# Substitutions in a helical minibinder against a bacterial DUF169 protein

The surface that the binder covered on its target, a bacterial DUF169 domain-containing protein, was assembled from several separate stretches of chain. A helix bearing exposed methionines and an adjacent loop formed a largely nonpolar patch, bordered by polar loops and by positively charged lysines and arginines. The binder was an 85-residue helical miniprotein. All structures and binding outcomes described here came from computational prediction, and none was measured in an experiment.

Target sequence: MNLEEMDKILNSILELERCPVGIKFIFTEDEYNKLDAEETKNKTSYCRFVSRASEGRKLKIHKGHNACSGGAVALGFQSVLPETVSGVRRVKVGTYRDLGVSRKISRNMVYCEHKIFGAAIMPLKNYKEEPDVVIFVCKPYQAMRLAHGYAYHYGHANDIKLSGMQALCEECTSYPYENGCFNMSMMCSGTRMMAGWKDDEMGVGMPYRIFLNVFDGLIKTINPLERNKHKKIIKEKLEKNNLSDLLEIKMNQNYDDNGYIGGIAER

Starting binder sequence: REPIPHEEFGIYAWSVYDTLMETLQSDNEADRAGASELLEILGKMRKTEDDDEFDALQKEFLDFLEANLSPEVIDAVYEALKTPR

The two are predicted to dock like this:
């Protein structure tokens, strides 16, 4: 199954408003120059590049395109700034009450350790090779289904970690990548302003190998988790994509007028 | 004070954002209200990919800043516009 087919399945099940985004770390200039992706003229934040990719753009960036020190540090373009390590800046702006809390946050950030040249940032479906990280920006119901897909194979997602800071670059990218885990992010005020995420959108980030199991678990949990109304939509979309063999969708039997579609038991 | 070209603005946007977030904590009501308005304009400047629209938004931002914020905040924002981040 290729990534284009996986994308059709994801959209059939989740009805995503944004493309899932793949991130591929690029270690040499030669590899970077060969990427079939667009460089943008204007410098912006990593999370803005992710936002544009979630809308269908195929992008490549190196540190010269970056306009966010948080994103640069998270991706390994630069070292952590001394004022970030000290915790002083975030206390000064009022983000944290004191240096103790601010330093605790800074010590618990997980950044990429590699000196990368750049990154591909594009819709997951556009990758010919496996990306390193898969990011969803989606509604809470869709995130719930992804979390169940994870739990289907792994049980509890015990590595969920968030501070409401560096949501796209750290919580959805560098932390999941370096820790090898599934994470969820409620975003942060900075990324909502800089990338324009809607109030009802949240983030989900994971390494590609975890995504493969989340994807399988998402499919396997259609029958036990979805309501009949949504099952009919999923079935119709799978049929339109010639994917009816993916799963036998079974309608719930014992739902009645109070939010359930009642069935008559046979035998 | 020279306008910042659209293609370079991104490196100052976080410094400007942080300055405005600090200003939201000011004891001065006009500065708090003004910082809120400037944050909205900054968001639009970050979203646009059109150079002419960006130039119009930057002019709106600077005109509002100079007309509505205290001298201390005006100076801080102009300093942020020189401070890459």
């Amino acid at each position: 199954m290729n990534l284009e087919e996986m994308d059709k399945i994801l959209n059939s099940i989740l009805e995503l408003e944004r493309c899932p985004v793949g991130i591929k770390f690029i270690f040499t200039e030669d590899e970077y120059n060969k990427l079939d992706a667009e460089e943008t003229k204007n410098k912006t934040s990593y999370c803005r590049f992710v936002s544009r990719a979630s809308e269908g753009r195929k992008l490549k960036i190196h540190k010269g395109h970056n306009a966010c020190s948080g994103g640069a540090v998270a991706l390994g373009f630069q070292s952590v700034l001394p004022e970030t390590v000290s915790g002083v800046r975030r206390v000064k702006v009022g983000t944290y009450r004191d240096l103790g809390v601010s330093r605790k946050i800074s010590r618990n950030m997980v950044y990429c350790e590699h000196k990368i040249f750049g990154a591909a940032i594009m819709p997951l479906k556009n990758y010919k090779e496996e990306p390193d990280v898969v990011i969803f920006v989606c509604k809470p119901y869709q995130a719930m289904r992804l979390a169940h897909g994870y739990a289907y194979h792994y049980g509890h997602a015990n590595d969920i970690k968030l501070s409401g800071m560096q949501a796209l670059c750290e919580e959805c990218t560098s932390y999941p990548y370096e820790n090898g885990c599934f994470n969820m992010s409620m975003m942060c005020s900075g990324t909502r302003m800089m990338a324009g995420w809607k109030d009802d959108e949240m983030g989900v980030g994971m390494p590609y190998r975890i995504f493969l199991n989340v994807f399988d678990g998402l499919i396997k949990t259609i029958n036990p988790l979805e309501r009949n109304k949504h099952k009919k939509i999923i079935k119709e979309k799978l049929e339109k994509n010639n994917l009816s063999d993916l799963l036998e969708i079974k309608m719930n039997q014992n739902y009645d007028d109070n939010g359930y579609i009642g069935g008559i038991a046979e035998r | 004070r020279e306008p910042i070209p659209h293609e370079e603005f991104g490196i100052y946007a976080w410094s400007v954002y942080d300055t405005l977030m600090e200003t939201l904590q000011s004891d001065n009501e006009a500065d708090r209200a003004g910082a809120s308005e400037l944050l909205e304009i900054l968001g639009k400047m970050r979203k646009t990919e059109d150079d002419d629209e960006f130039d119009a938004l930057q002019k709106e931002f600077l005109d509002f800043l100079e007309a509505n914020l205290s001298p201390e905040v005006i100076d801080a924002v102009y300093e942020a516009l020189k401070t890459p981040r």

In the starting model, the binder's first helix ran from the target's Asn42 and Lys43 across to Met193, Met194 and Arg89. The end of the second helix, the following loop and the start of the third helix met the target between Lys41 and Arg57. Each trial was made on the baseline, meaning the best design so far, and compared with it.

## Trial 1: E7M and R85P

The binder's Glu7, in the first helix, lay against the target's Asn42 and made backbone hydrogen bonds with Asn42 and Lys43. Arg85, the binder's C-terminal residue, sat near the like charge of the target's Arg89. They became methionine and proline, respectively.

The variant ranked lower, and the starting design remained the baseline. The model could not place it reliably on the target, so there were no new contacts to interpret. Removing a possible repulsion had not been enough, and either substitution could have caused the decline.

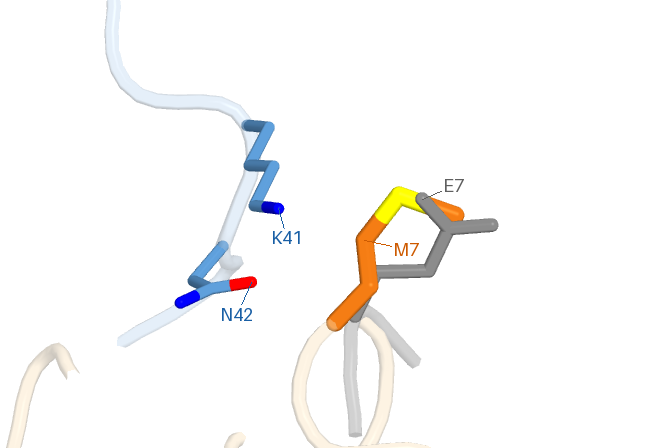
The E7M substitution beside the target's Lys41 and Asn42, with the old side chain gray, the new one orange and target residues blue. These views use one predicted model apiece and draw its polar contacts as dashes; the text goes by what most predictions agree on, which may be fewer bonds.

## Trial 2: E22R and R85V

Glu22, farther along the binder's first helix, only grazed the target's Val93. Its charge was reversed with arginine, while Arg85, near the target's Arg89, became valine.

Predicted binding was reduced, and the pair was dropped. The binding geometry was uncertain. An arginine at position 22 may have been unwelcome near the target's Lys92, but its effect could not be separated from that of the valine.

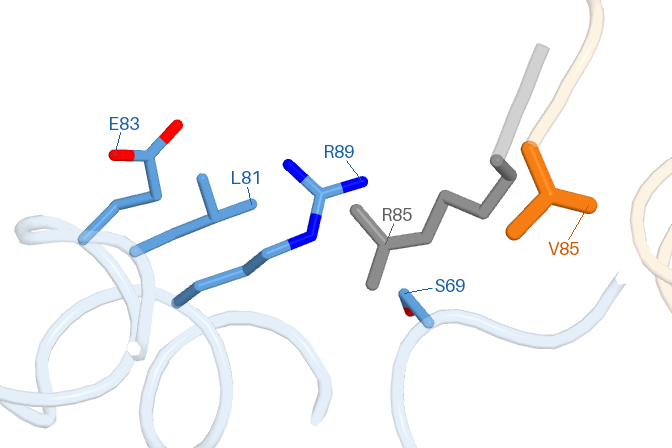
The R85V substitution, shown with the target's Ser69, Leu81, Glu83 and Arg89.

## Trial 3: Y17F and R85M

The binder's Tyr17, in the first helix, rested on the target's Met193 and Met194 and hydrogen-bonded to Ser189. Phenylalanine kept the ring without its hydroxyl, and methionine took the charge off the terminal position.

Predicted binding was essentially unchanged, and the baseline stayed. With no dependable model of the complex, this was weak evidence about either residue. Both might have been neutral, or one might have offset the other.

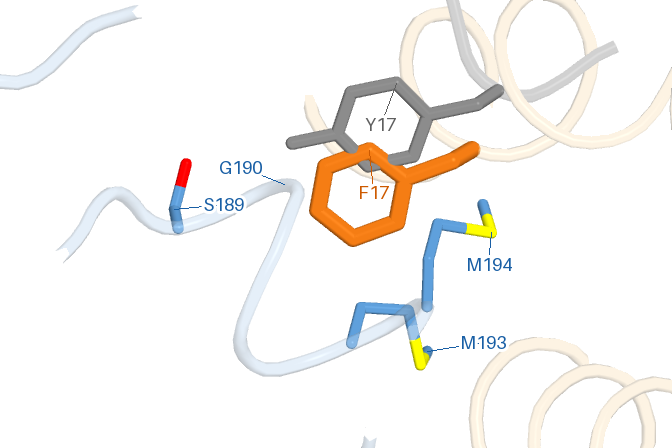
The Y17F substitution among the target's Ser189, Gly190, Met193 and Met194.

## Trial 4: E49R and R85I

Glu49, in the loop after the binder's second helix, lay along the target's Arg52 and formed salt bridges with Arg52 and Arg57. It became arginine, and the terminal Arg85 became isoleucine.

The predicted effect was negative, so neither was kept. No trustworthy pose emerged. Putting a positive charge where an acid had paired with arginines was the likeliest cause, although the isoleucine may have contributed.

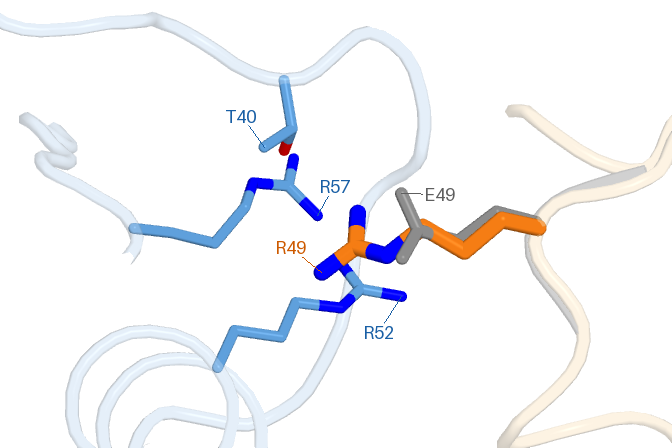
The E49R substitution near the target's Thr40, Arg52 and Arg57, with the variant superimposed on the earlier design's pose.

## Trial 5: E22K and R85Q

The binder's Glu22, at the fringe of the target's Val93, became lysine. Arg85 was exchanged for glutamine, leaving a polar but neutral side chain near the target's Arg89.

This design ranked about level with the baseline and did not replace it. Lys22 found no consistent partner, Gln85 touched the target's Cys68, and the binder's Tyr17 lost its contact with Met194. These small changes may have cancelled, and relieving the like-charge pairing brought no evident benefit in this combination.

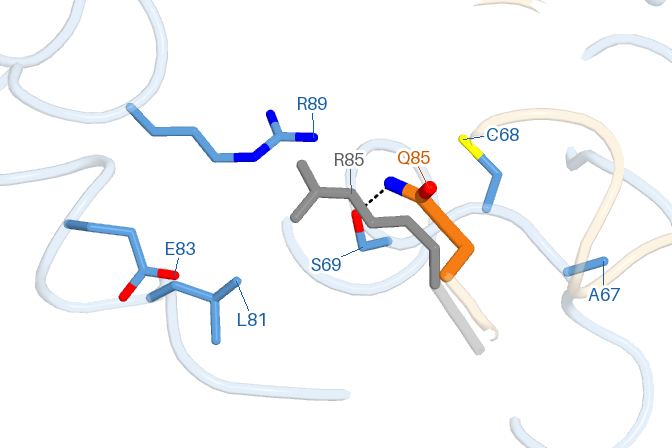
The R85Q substitution with the target's Ala67, Cys68, Ser69, Leu81, Glu83 and Arg89.

## Trial 6: E7D and R85K

Both substitutions preserved charge. The binder's Glu7, against the target's Asn42 and Lys43, was shortened to aspartate, and Arg85, beside the target's Arg89, became lysine.

The pair ranked lower and was discarded. Its position on the target was poorly defined, leaving no contacts to explain the loss. Keeping the charges had not sufficed to keep the predicted binding.

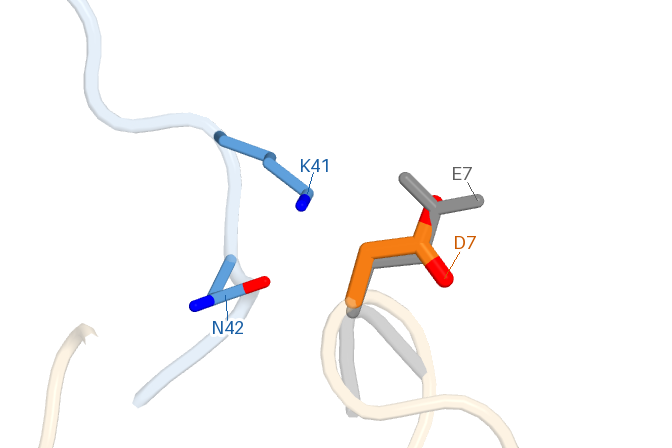
The E7D substitution next to the target's Lys41 and Asn42.

## Trial 7: E7H and I11W

The binder's Ile11, a helical turn beyond Glu7, nestled against the target's Lys43 and Ala67. It became tryptophan, while Glu7, on the target's Asn42, became histidine.

Predicted binding was reduced, and the baseline held. The model settled on no reliable arrangement. The large indole may have crowded a site that had accommodated isoleucine, but it was never tested apart from the histidine.

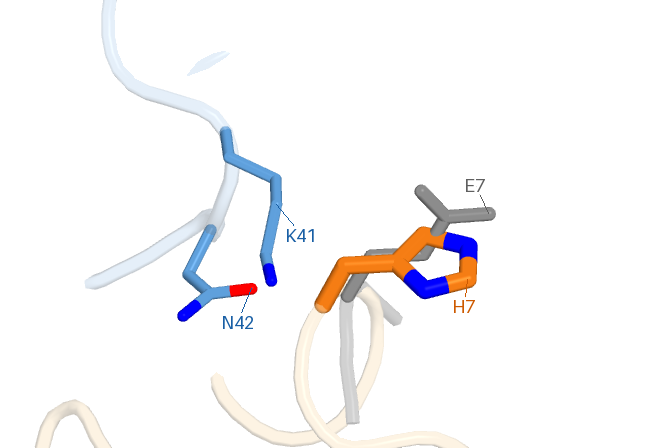
The E7H substitution alongside the target's Lys41 and Asn42.

## Trial 8: E7N and K47R

Glu7, at the target's Asn42–Lys43 loop, became asparagine. Lys47, at the end of the binder's second helix, had made only a backbone hydrogen bond with the target's Arg48, and it became arginine.

The variant ranked far higher and became the new baseline, carrying both substitutions forward. Arg47 kept the backbone bond, lay against the target's Arg48, Met194 and Ala195, and hydrogen-bonded to the backbone of Met193. Asn7 retained the interactions with Asn42 but not the bond to Lys43. Elsewhere, the binder's Asp18 gained contact with Val93 and its Gln25 bonded to the backbone of Lys92 and Val93, while its Arg46 lost a hydrogen bond to Ser45.

Arginine's flat guanidinium group can both lie against a surface and donate hydrogen bonds, which plausibly suited the backbone carbonyls at the end of the target's methionine-bearing helix. The new contacts pointed toward Arg47, though the two substitutions were not separated.

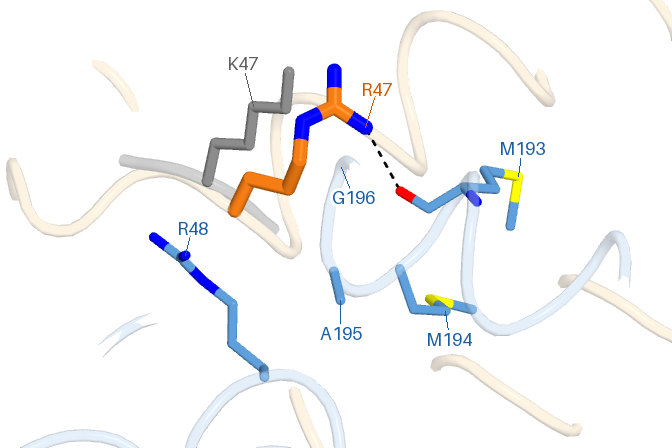
The K47R substitution with the target's Arg48, Met193, Met194, Ala195 and Gly196.

## Trial 9: A13E

Ala13, in the binder's first helix, made only glancing contact with the target's Met194. Glutamate introduced both length and a negative charge there.

Predicted binding was sharply reduced, and the substitution was rejected. No credible complex was obtained. A carboxylate probably fitted poorly beside the nonpolar methionine, or disturbed the binder's own packing. A residue with little contact could evidently still have little freedom to change.

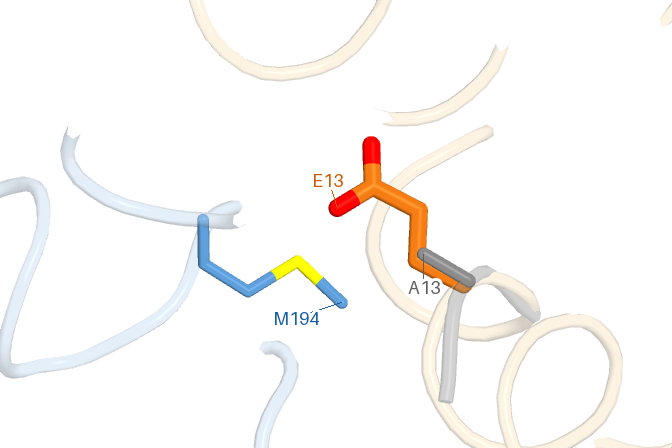
The A13E substitution beside the target's Met194.

## Trial 10: D18A and L42F

The binder's Asp18 formed a salt bridge with the target's Arg89 and touched Val93. Leu42, in the binder's second helix, just brushed the target's Met193 and Met194. They became alanine and phenylalanine, respectively.

This variant ranked far lower and was set aside. Its pose was unresolved. Loss of the salt bridge and crowding by the phenyl ring were both reasonable explanations, and the trial could not distinguish them.

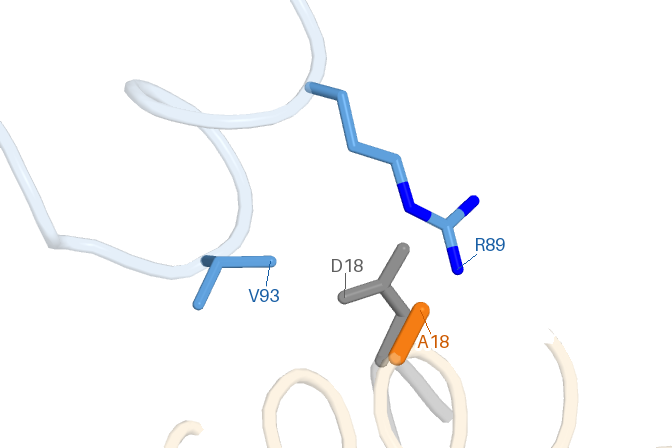
The D18A substitution facing the target's Arg89 and Val93.

## Trial 11: N7A

The binder's Asn7 leaned on the target's Asn42 and made a backbone hydrogen bond with it. Alanine trimmed the side chain to a methyl group.

Predicted binding was about unchanged, so Asn7 stayed in the baseline. Ala7 kept the bond to Asn42 and recovered the backbone pairing with Lys43, while the binder's Arg46 lost a hydrogen bond to the backbone of the target's Ala67. Position 7 therefore seemed to work mainly through its main chain. The asparagine amide was unlikely to explain the gain in trial 8, although removing the glutamate might have helped.

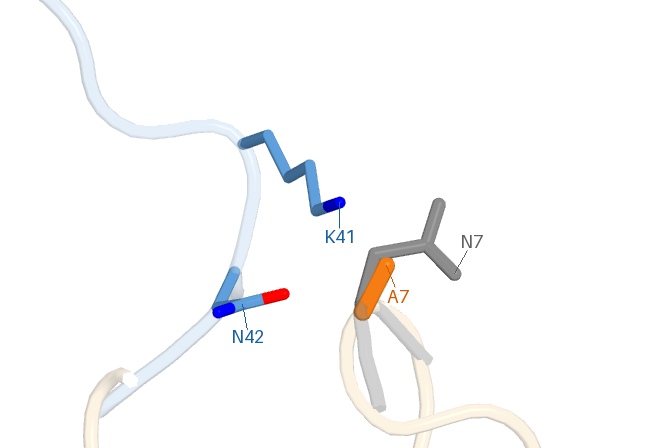
The N7A substitution near the target's Lys41 and Asn42.

## Trial 12: Y17F

Here Y17F was made alone, on the baseline containing Asn7 and Arg47. The binder's Tyr17 still hydrogen-bonded to the target's Ser189 and rested on Met193 and Met194.

The predicted effect was negative, and tyrosine was retained. Phe17 sat against the target's Gly190, Met193 and Met194, and the binder's Arg47 gained contact with Gly196, but the bond to Ser189 was gone. Since the ring still packed, the missing hydroxyl was the likely cause. The neutral result in trial 3 had involved a different baseline, a second substitution and an uncertain pose, any of which could have hidden this cost.

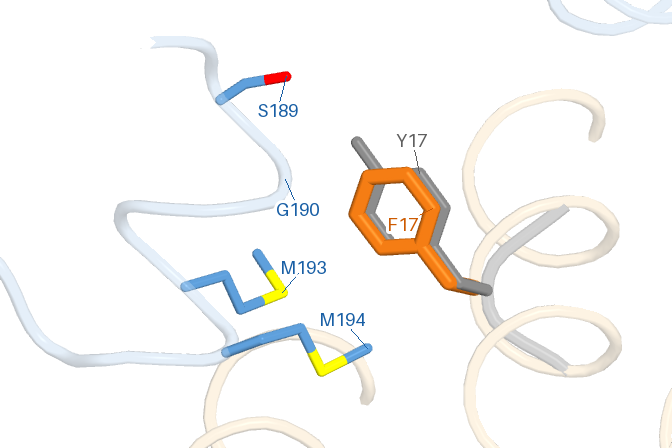
The Y17F substitution at the target's Ser189, Gly190, Met193 and Met194.

## Trial 13: Y17A and D18R

The binder's Tyr17, which spanned the target's Ser189, Met193 and Met194, was cut back to alanine. Its neighbor Asp18, the salt-bridge partner of the target's Arg89, became arginine.

Predicted binding was greatly reduced, and the baseline stood. The model gave no convincing placement. The pair removed the ring and hydroxyl and put a positive charge opposite Arg89, so both changes may have hurt. Each variant lacking Asp18 had fared badly, but always with another substitution present.

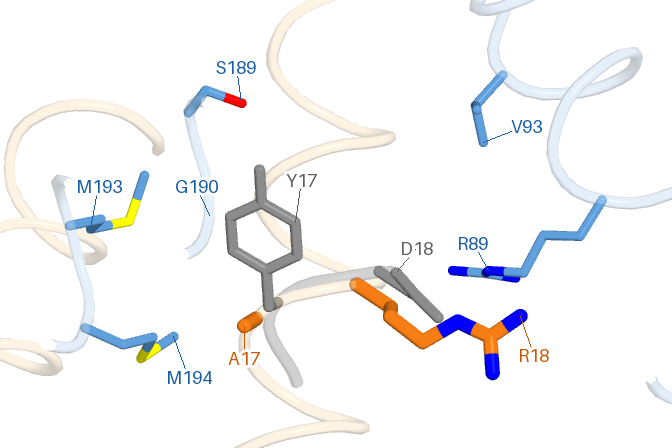
The Y17A and D18R substitutions with the target's Arg89, Val93, Ser189, Gly190, Met193 and Met194.

## Trial 14: R46A

Arg46, near the end of the binder's second helix, contacted the target's Thr44 and Met194 and hydrogen-bonded to the backbone of Ala67. Alanine removed most of that side chain.

The design ranked higher, and R46A joined the baseline. Ala46 made only light contact with the target's Thr44, Arg48 and Met194, but other binder residues gained interactions. Trp14 hydrogen-bonded to Ser45, Tyr17 bonded to the backbone of Gly190, and Arg47 reached Gly196.

The long arginine had probably kept these residues from seating fully, and it had also held a positive charge near a basic surface. Trp14 now engaged the serine to which Arg46 had bonded in the starting design, suggesting that the two had competed for space.

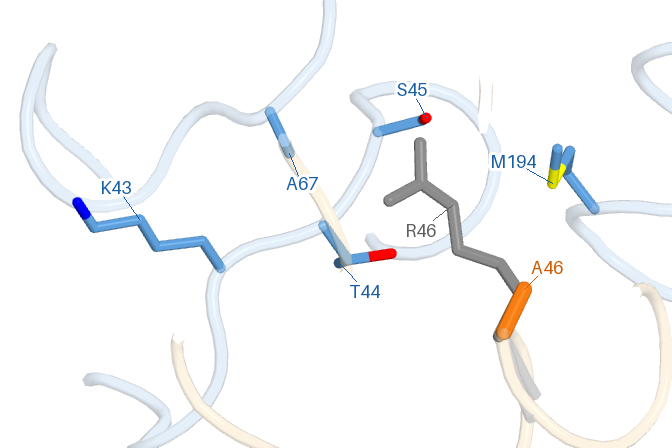
The R46A substitution among the target's Lys43, Thr44, Ser45, Ala67 and Met194.

## Trial 15: W14Q

The binder's Trp14, in the middle of the first helix, covered the target's Cys68, Gly190 and Met194 and hydrogen-bonded to Ser45. Glutamine offered hydrogen-bonding groups on a smaller, flexible side chain.

The variant ranked far lower, and tryptophan was kept. Gln14 bonded to the target's Ser69 but lost the packing. The binder's Asn7 also lost its packing against Asn42, its Glu8 the salt bridge with Lys43, and its Ile11 the contact with Ala67. New contacts from the binder's Ala46 to Met194 and its Arg85 to Glu83 did not compensate. The indole had apparently both filled the nonpolar patch and steadied the start of the helix.

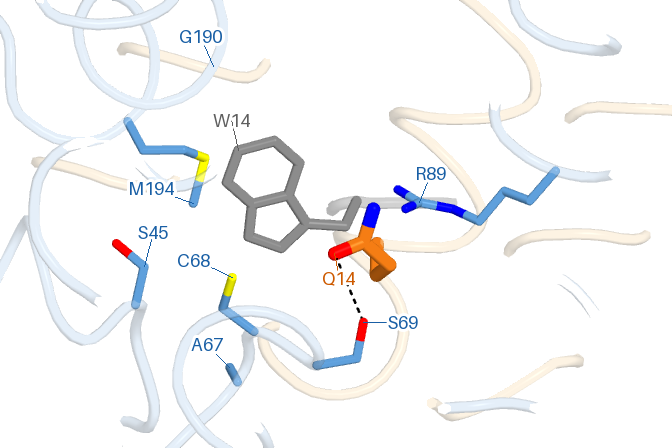
The W14Q substitution with the target's Ser45, Ala67, Cys68, Ser69, Arg89, Gly190 and Met194.

## The best design and what the target favored

The best design was that of trial 14, carrying E7N, R46A and K47R. It ranked far higher than the start, and its interface was predicted with confidence.

Final binder sequence: REPIPHNEFGIYAWSVYDTLMETLQSDNEADRAGASELLEILGKMARTEDDDEFDALQKEFLDFLEANLSPEVIDAVYEALKTPR

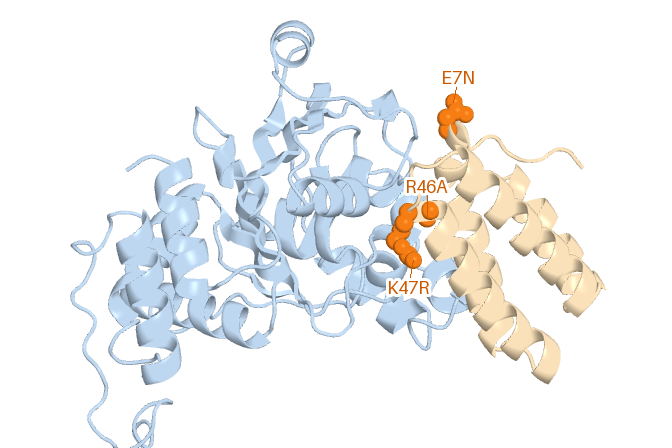
The whole final complex, with the target pale blue, the binder pale orange and the side chains that differ from the start as orange spheres.

The predictions favored aromatic residues that could also hydrogen-bond over the target's Gly190, Met193 and Met194. These were tryptophan at binder position 14, reaching Ser45, and tyrosine at 17, reaching Ser189. They also favored a small residue at 46 and, with less direct evidence, arginine at 47 against the end of the methionine-bearing helix. The binder's Leu39 and Leu42 added nonpolar contact with the methionines.

Around that center, the modelled interface matched acids to the target's basic rim: binder Glu8 to Lys43, Asp18 to Arg89, Glu49 to Arg52 and Arg57, and Asp51 to Lys41. None of these was tested alone. Position 7 accepted asparagine or alanine, and no variant altered at position 85 ranked higher, despite the like charge nearby.

The predictions argued against replacing Trp14 with a smaller polar residue, removing the hydroxyl of Tyr17, placing glutamate at 13 or keeping the long arginine at 46. More tentatively, because the substitutions came in pairs, they disfavored larger rings at 11 or 42 and the loss or reversal of the negative charges at 18 and 49.